Researcher: The target is a DUF4440 domain-containing protein from an unclassified Phenylobacterium, possibly just one domain of it: MRMIAELALAAALTSAAPSSDTGASAASRLAAAYAEGLKSASLDTLNSAFAPDGSFFSRDENGRLRRQSFSAALPTWVDGPDPTVRFDVQRIENPTDQLASVTGRLRMATRCYQDQLLLMRLASGWRIVAKTTEQIPCTEALPPRD

The starting antibody Fv, numbered sequentially along each chain, is: VH: QVQLQESGPGLVKPSETLSLTCTVSGGSVNTIFADWGWIRQPPGKGLEWIGSIQADGTTYYNPSLKSRVTISVDTSKNQFSLKMNSMTAADTAVYYCARLNLNGRPPPDGSDIDDKDYWGQGTLVTVSS VL: QSALTQPPSVSGAPGQRVAISCTGSSANIGNLHAVHWYQQLPRTAPKLLIYGKNRRLSGVPDRFSGSQSGTSASLVITGLQPEDEADYFCQSFDYSELYLVFGTGTKVTVL

Co-folded model of the target and the binder:
């Protein structure tokens, strides 16, 4: 009885071979791919990070909900490189092995955004499945000096 | 519909400071998406961007002019302003205020490329002794 | 200081096609991404025609079209009309240095 349990535990430990892609490490990697895809105008990089049938949400000028699928929006973001692109991660949450989120601020030239990214571990790997975003003044988006 | 109107002196002596104000009506200078700019055009010549300001006070300047240019915004008066030091005869030009089109691609918040472009009628500034 | 390069003038007879080029001026200047095009009639402020490479502002006739490839852009006027006689300026934004640059300007003459 005890020897079977010890062998099962040892097999579980060896069969739980390390995944390099925990929710927290995936969140960091996908946030970097988001920024790099915008910076280099790489649709392939963006598609590697975003689930194509996922969506992002924002408020329009009248406060109404605006929604777009990533498959429709991402191609419009890659007209040309932007070396000013920077995404400053404020917080990562990883409540389960299958779910993560990123809160961060995006700078693109003279415009800045507060983003929230929801991540899921899908059969295709970790992906951004949802984003909420709001344009903010760039003076609020600058990272602290410390 | 947004309208812009320049105001200020038409004549400035050499070495003095030019001071111009642009009054915005039919809209707000406090629009977060807007870039409020100053552009000049010497008689018979092309357009030269001087600089721009956003409602939060963030400024961008033409590198060749930035040492003598200050642009400011006054949200309570719905105005933005240009000061340019050390004026010379080469600075004689028509000065325009404008809301400028700076975006090169749709932003990642679902809004479109900014198509808002409003210009004042321009004011001639002559630098003469 | 830096300007986008345009031909000083182009001309055409009514009904003809003219094209105006706009080229980034040197290897030391950032990227030319989306080019905007302005028309300036005599003694008036510039007026936006084309924004974001190839999008016409509302009310601009479809005989005006823009295109962009690499560090160059082009404004094409087909079916040239007498009222198209004006100065035309391209404009871009250098994302690496965050400054706005105009082209040198092209006078269009209708013969």

Modeller: Every structure and binding effect here is computed rather than measured.

Researcher: Could you estimate whether heavy-chain G110L + light-chain K53N strengthens, weakens or preserves binding?

Modeller: Weakens it greatly, by this estimate. G110, in CDR-H3, lies loosely against target F56, R66 and Q68, while K53, in CDR-L2, forms a salt bridge with target D79. The variant has no reliable docked position. Either the added bulk or the lost charge could be responsible, and the starting design remains the baseline.

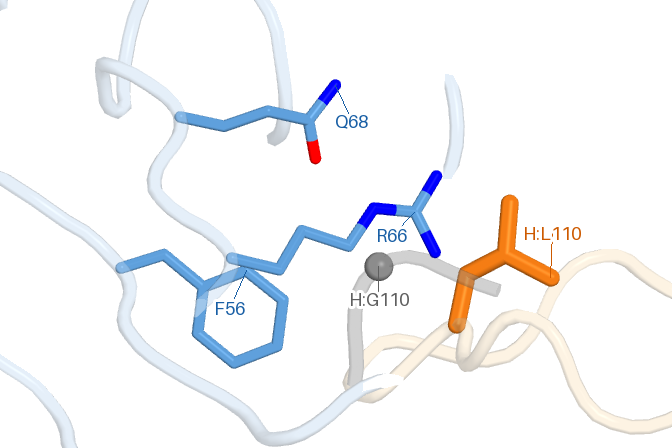
Heavy-chain G110L beside target F56, R66 and Q68, with the old side chain gray, the new one orange and target residues blue. Each close-up shows one of several predicted models, with close polar atoms joined by dashes; the text follows the consensus of the predictions, so the two can differ.

Researcher: Is heavy-chain K116Y harmful or helpful?

Modeller: Helpful, the predictions suggest, and it joins the baseline. This CDR-H3 lysine has no lasting target contact, whereas tyrosine grazes target R111. Heavy-chain P107 also settles against R111, and heavy-chain F33 against target D60 and E61, although heavy-chain P108 and D109 each lose a contact. Removing a positive charge near an arginine may contribute.

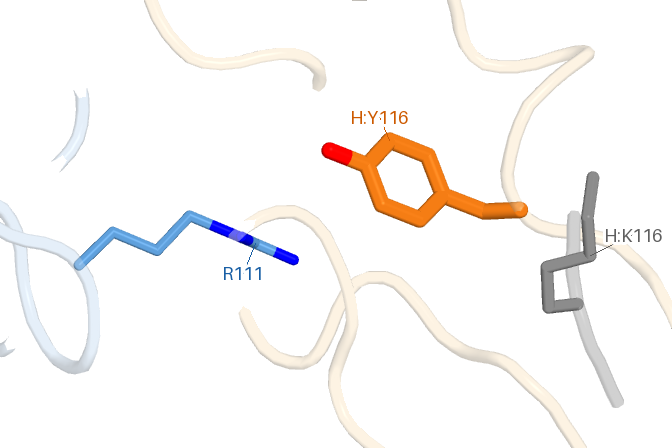
Heavy-chain K116Y with target R111.

Researcher: Assess whether heavy-chain D114E is likely to gain or lose affinity.

Modeller: Likely to gain affinity, so it is carried forward. The CDR-H3 side chain lengthens but keeps its charge. Neither the baseline's aspartate nor the glutamate holds a steady target contact, so the contacts leave this gain unexplained.

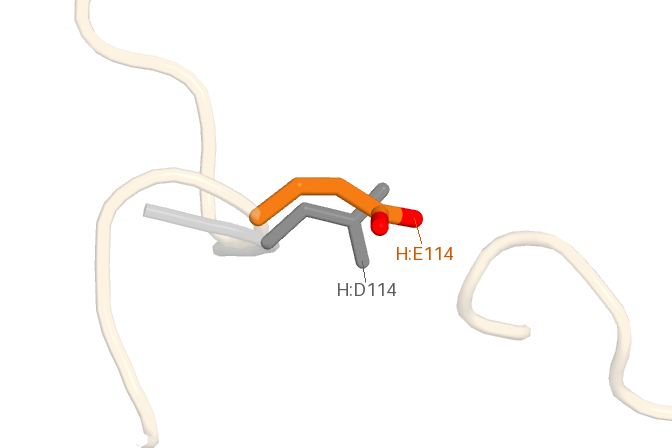
Heavy-chain D114E, with no target residue near enough to draw.

Researcher: What is your best estimate for light-chain H33G?

Modeller: It strengthens binding, by this estimate, and enters the baseline. The CDR-L1 histidine rests against target P83, while glycine only brushes target P81. Since less contact is favored here, I infer that removing the ring gives this target loop room to settle.

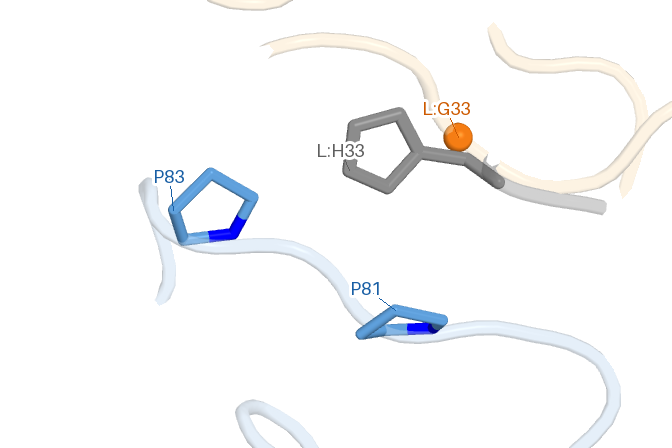
Light-chain H33G with target P81 and P83.

Researcher: Does heavy-chain R99N help or harm?

Modeller: Neither, apparently; predicted binding holds, and the baseline stays. Asparagine gives up this CDR-H3 arginine's salt bridge to target E61. Heavy-chain T31 also loses its hydrogen bond to E61, and heavy-chain I32 its hold on target Q135. New contacts may compensate, including those of heavy-chain P108 with target L38 and L106.

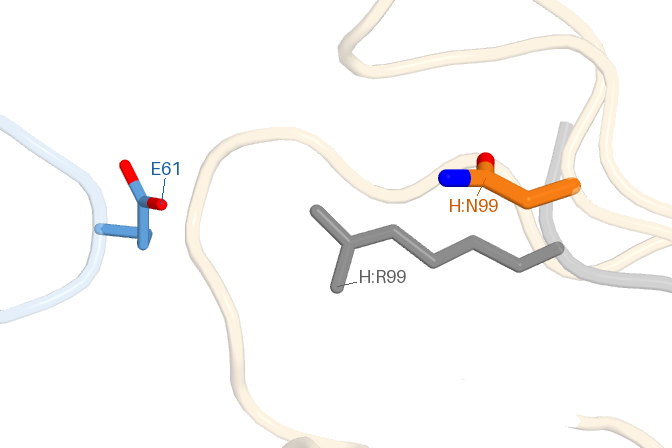
Heavy-chain R99N with target E61.

Researcher: Is light-chain F93N likely to gain or lose affinity?

Modeller: Likely to lose a great deal, so it is dropped. The CDR-L3 phenylalanine only skims target A109 and T110. Asparagine makes no lasting contact, and light-chain Y95 parts from target D82. So large a loss from so light a contact suggests that the ring supports the shape of the binding site.

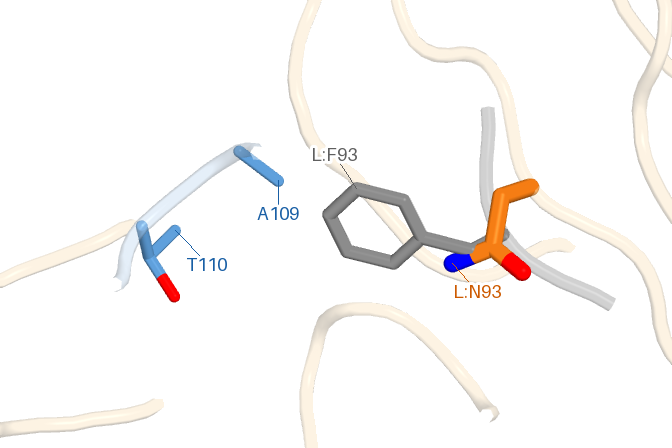
Light-chain F93N with target A109 and T110.

Researcher: Would light-chain G52E strengthen, weaken or preserve binding?

Modeller: Weaken it, by this estimate, leaving the baseline unchanged. This CDR-L2 glycine sits at the edge of target D79, while glutamate grazes target T76 instead. The salt bridge from light-chain R55 to D79 disappears, as does the backbone hydrogen bond from heavy-chain F33 to target R111. A carboxylate so near an aspartate may be repelled.

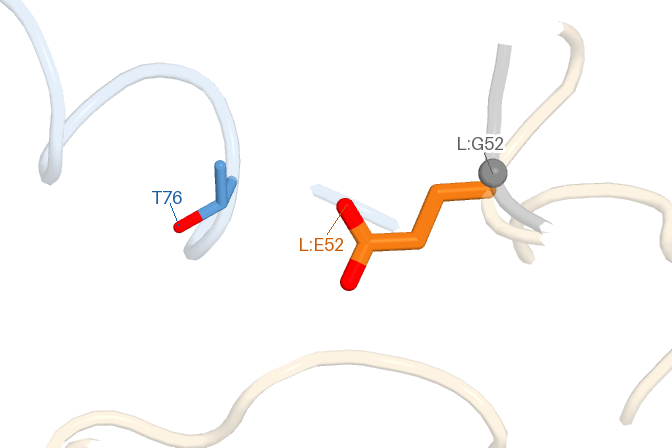
Light-chain G52E with target T76, the old binder laid onto the new pose.

Researcher: Is heavy-chain G110M helpful or harmful?

Modeller: Very harmful, in the prediction, and it is not kept. In this baseline the glycine backbone hydrogen-bonds to target R66. Methionine trades that for glancing contact with target F56 and R66, and the backbone bonds from heavy-chain P108 to target K131 and heavy-chain I32 to target R111 vanish. The loop probably needs glycine's small size or backbone freedom to lie against these target strands.

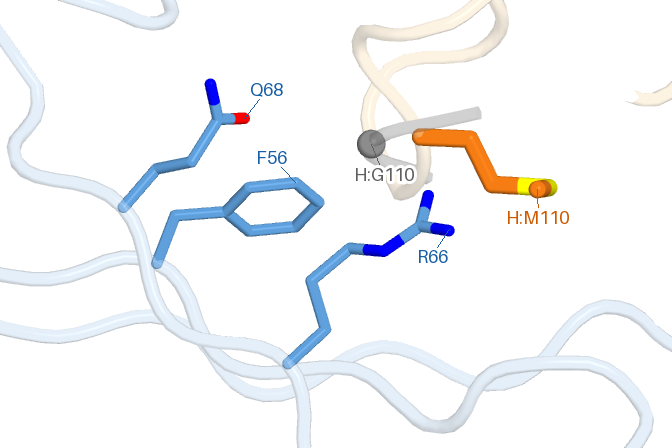
Heavy-chain G110M with target F56, R66 and Q68.

Researcher: Assess the likely affinity of heavy-chain L100M + N101F.

Modeller: Likely to gain, and both join the baseline. Both original CDR-H3 residues just reach target R111. Methionine does the same, but phenylalanine lies against it, plausibly as an aromatic face meeting the arginine's positive charge. Heavy-chain L102 gains a backbone hydrogen bond to target T110, and heavy-chain R105 and P106 meet target M108 and D79, respectively. Neither substitution appears alone, so the credit belongs to the pair.

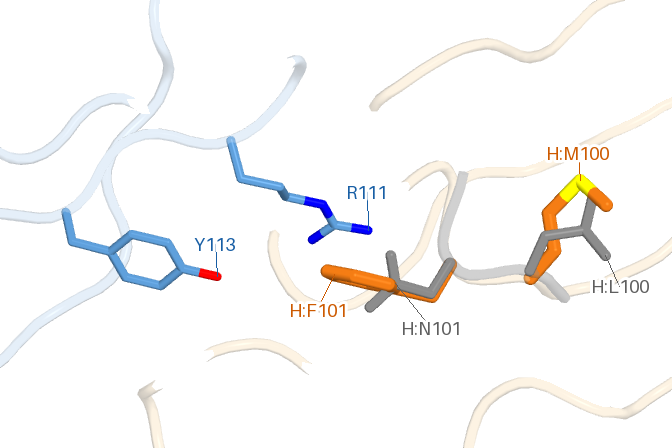
Heavy-chain L100M + N101F with target R111 and Y113.

Researcher: How do you estimate binding responds to heavy-chain D35E + Y60T?

Modeller: It weakens sharply, by this estimate, and the pair is discarded. In CDR-H1, glutamate keeps the aspartate's salt bridge to target R111. In CDR-H2, threonine hardly reaches target T110, which tyrosine covers. Heavy-chain I32 also comes away from target Q135, I136 and P137. The longer acid might displace CDR-H1, or the missing ring might matter more; this trial cannot separate them.

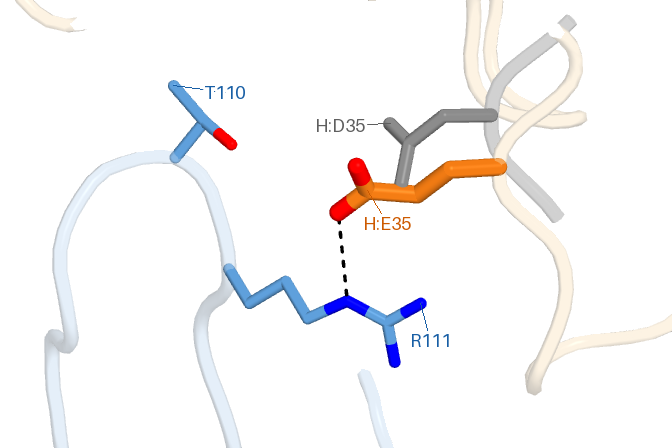
Heavy-chain D35E with target T110 and R111.

Researcher: Does light-chain Y95R harm or help?

Modeller: It harms predicted binding, so tyrosine stays. That CDR-L3 ring spans target D82, P83, T84 and A109. Arginine keeps D82 and adds a salt bridge to target D79 and a hydrogen bond to the backbone of target G80, but leaves the rest. Backbone bonds from heavy-chain I32, F33 and P108 are lost too. Broad aromatic coverage seems to suit this patch better than charge pairing.

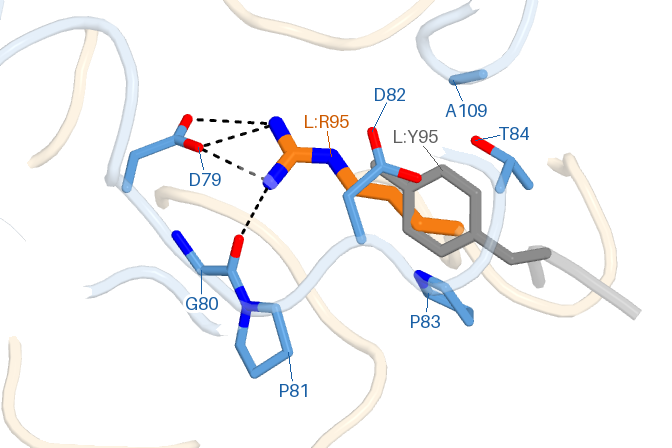
Light-chain Y95R with target D79 through T84, and A109.

Researcher: Is affinity likely to rise or fall with heavy-chain A34Y?

Modeller: Likely neither; affinity probably holds, and the baseline is retained. The CDR-H1 alanine brushes target R111, while tyrosine leans on target E61 and hydrogen-bonds to it. However, heavy-chain T31 and R99 lose their bonds to E61, and heavy-chain G110 its bond to target R66. The tyrosine seems to replace interactions without adding to them.

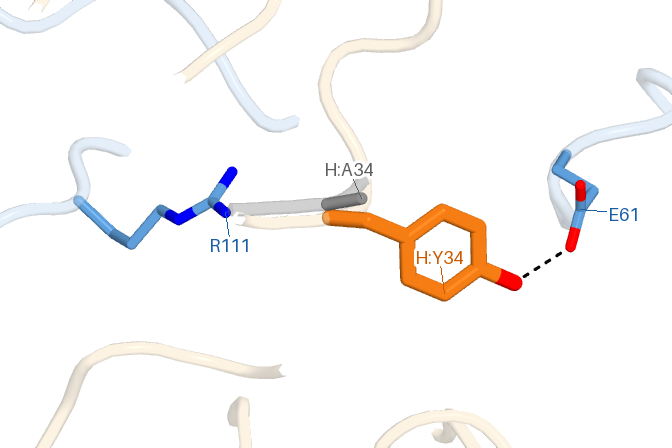
Heavy-chain A34Y with target E61 and R111.

Researcher: Could you estimate the effect of heavy-chain G110N on binding?

Modeller: It weakens binding, by this estimate, and is set aside. Asparagine retains glycine's backbone bond to target R66 and rests against that residue. Yet heavy-chain D109 loses its own bond to R66, heavy-chain L102 its bond to target T110, and heavy-chain P106 its contact with target D79. Even a modest side chain appears to disturb the loop.

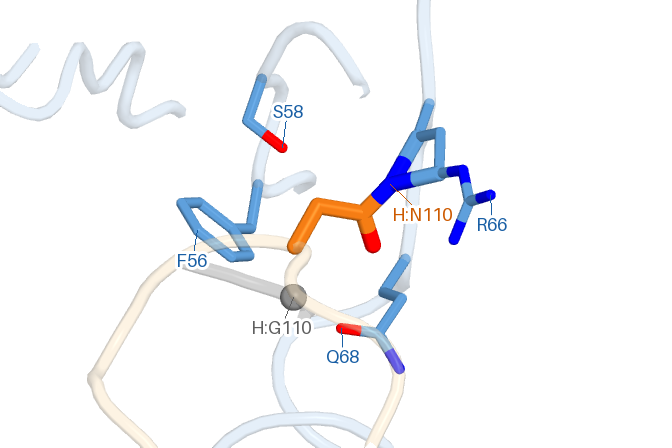
Heavy-chain G110N with target F56, S58, R66 and Q68.

Researcher: Is light-chain R55F harmful or helpful?

Modeller: Neither, in the prediction, so the baseline stands. The CDR-L2 arginine hydrogen-bonds to the backbone of target P75, lies along target T76 and forms a salt bridge with target D79. Phenylalanine keeps none of these. The contacts do not explain why that costs so little, though competition from water can make such polar bonds worth less than they look.

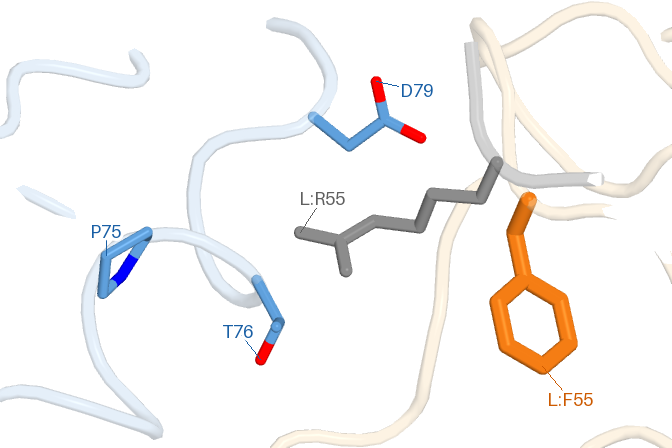
Light-chain R55F with target P75, T76 and D79.

Researcher: Assess whether heavy-chain G110W gains or loses affinity.

Modeller: Likely to lose heavily, and it is not adopted. The backbone bond to target R66 goes, tryptophan lands against target E61, and the antibody shifts on the target. Heavy-chain T31 loses E61, and heavy-chain I32 loses target Q135. Presumably the bulky ring cannot fit where glycine sits.

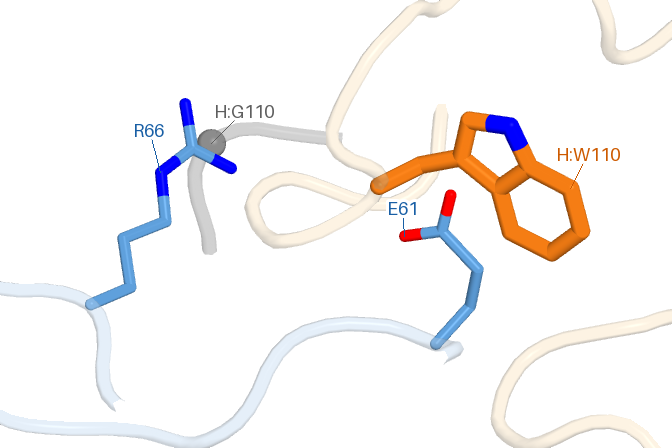
Heavy-chain G110W with target E61 and R66, the old binder laid onto the new pose.

Researcher: Which design is best overall?

Modeller: The one carrying heavy-chain L100M + N101F + D114E + K116Y and light-chain H33G. It has a confidently modelled interface and is predicted to bind far better than the starting design: VH: QVQLQESGPGLVKPSETLSLTCTVSGGSVNTIFADWGWIRQPPGKGLEWIGSIQADGTTYYNPSLKSRVTISVDTSKNQFSLKMNSMTAADTAVYYCARMFLNGRPPPDGSDIEDYDYWGQGTLVTVSS VL: QSALTQPPSVSGAPGQRVAISCTGSSANIGNLGAVHWYQQLPRTAPKLLIYGKNRRLSGVPDRFSGSQSGTSASLVITGLQPEDEADYFCQSFDYSELYLVFGTGTKVTVL

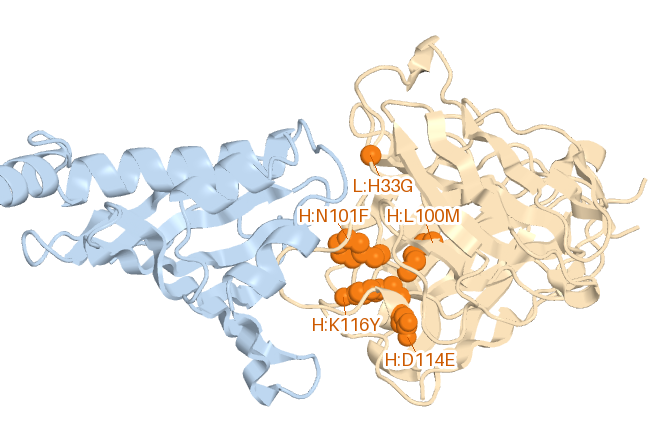
The whole final complex, target pale blue and binder pale orange, with side chains that differ from the start as orange spheres.

Researcher: What does this target want from a binder?

Modeller: The predictions favor surrounding target R111 with an acid at heavy-chain 35, backbone bonds from heavy-chain I32 and F33, and an aromatic ring at heavy-chain 101, supported only in combination with M100. Heavy-chain Y116 is favored nearby, and E114 for reasons the contacts do not reveal. Heavy-chain Y60 covers target T110, while the hydrophobic I32 meets target Q135 through P137.

They also favor a close-fitting CDR-H3, with heavy-chain P108 against target W77, M108 and Y113, and backbone bonds to target S58, R66 and K131. Heavy-chain 110 is best left as glycine, since every replacement tried alone lowers predicted binding, the bulky ones most.

On the light chain, the predictions favor glycine at 33 and 52, beside the target loop from D79 to T84, and aromatics at 93 and 95. They argue against an acid at 52, a small polar residue at 93, arginine at 95, and heavy-chain D35E + Y60T. Salt bridges alone are a poor guide: those of heavy-chain R99 and light-chain R55 can each be lost with little predicted change, whereas the larger setbacks often involve side chains that appear to disturb how the loops sit.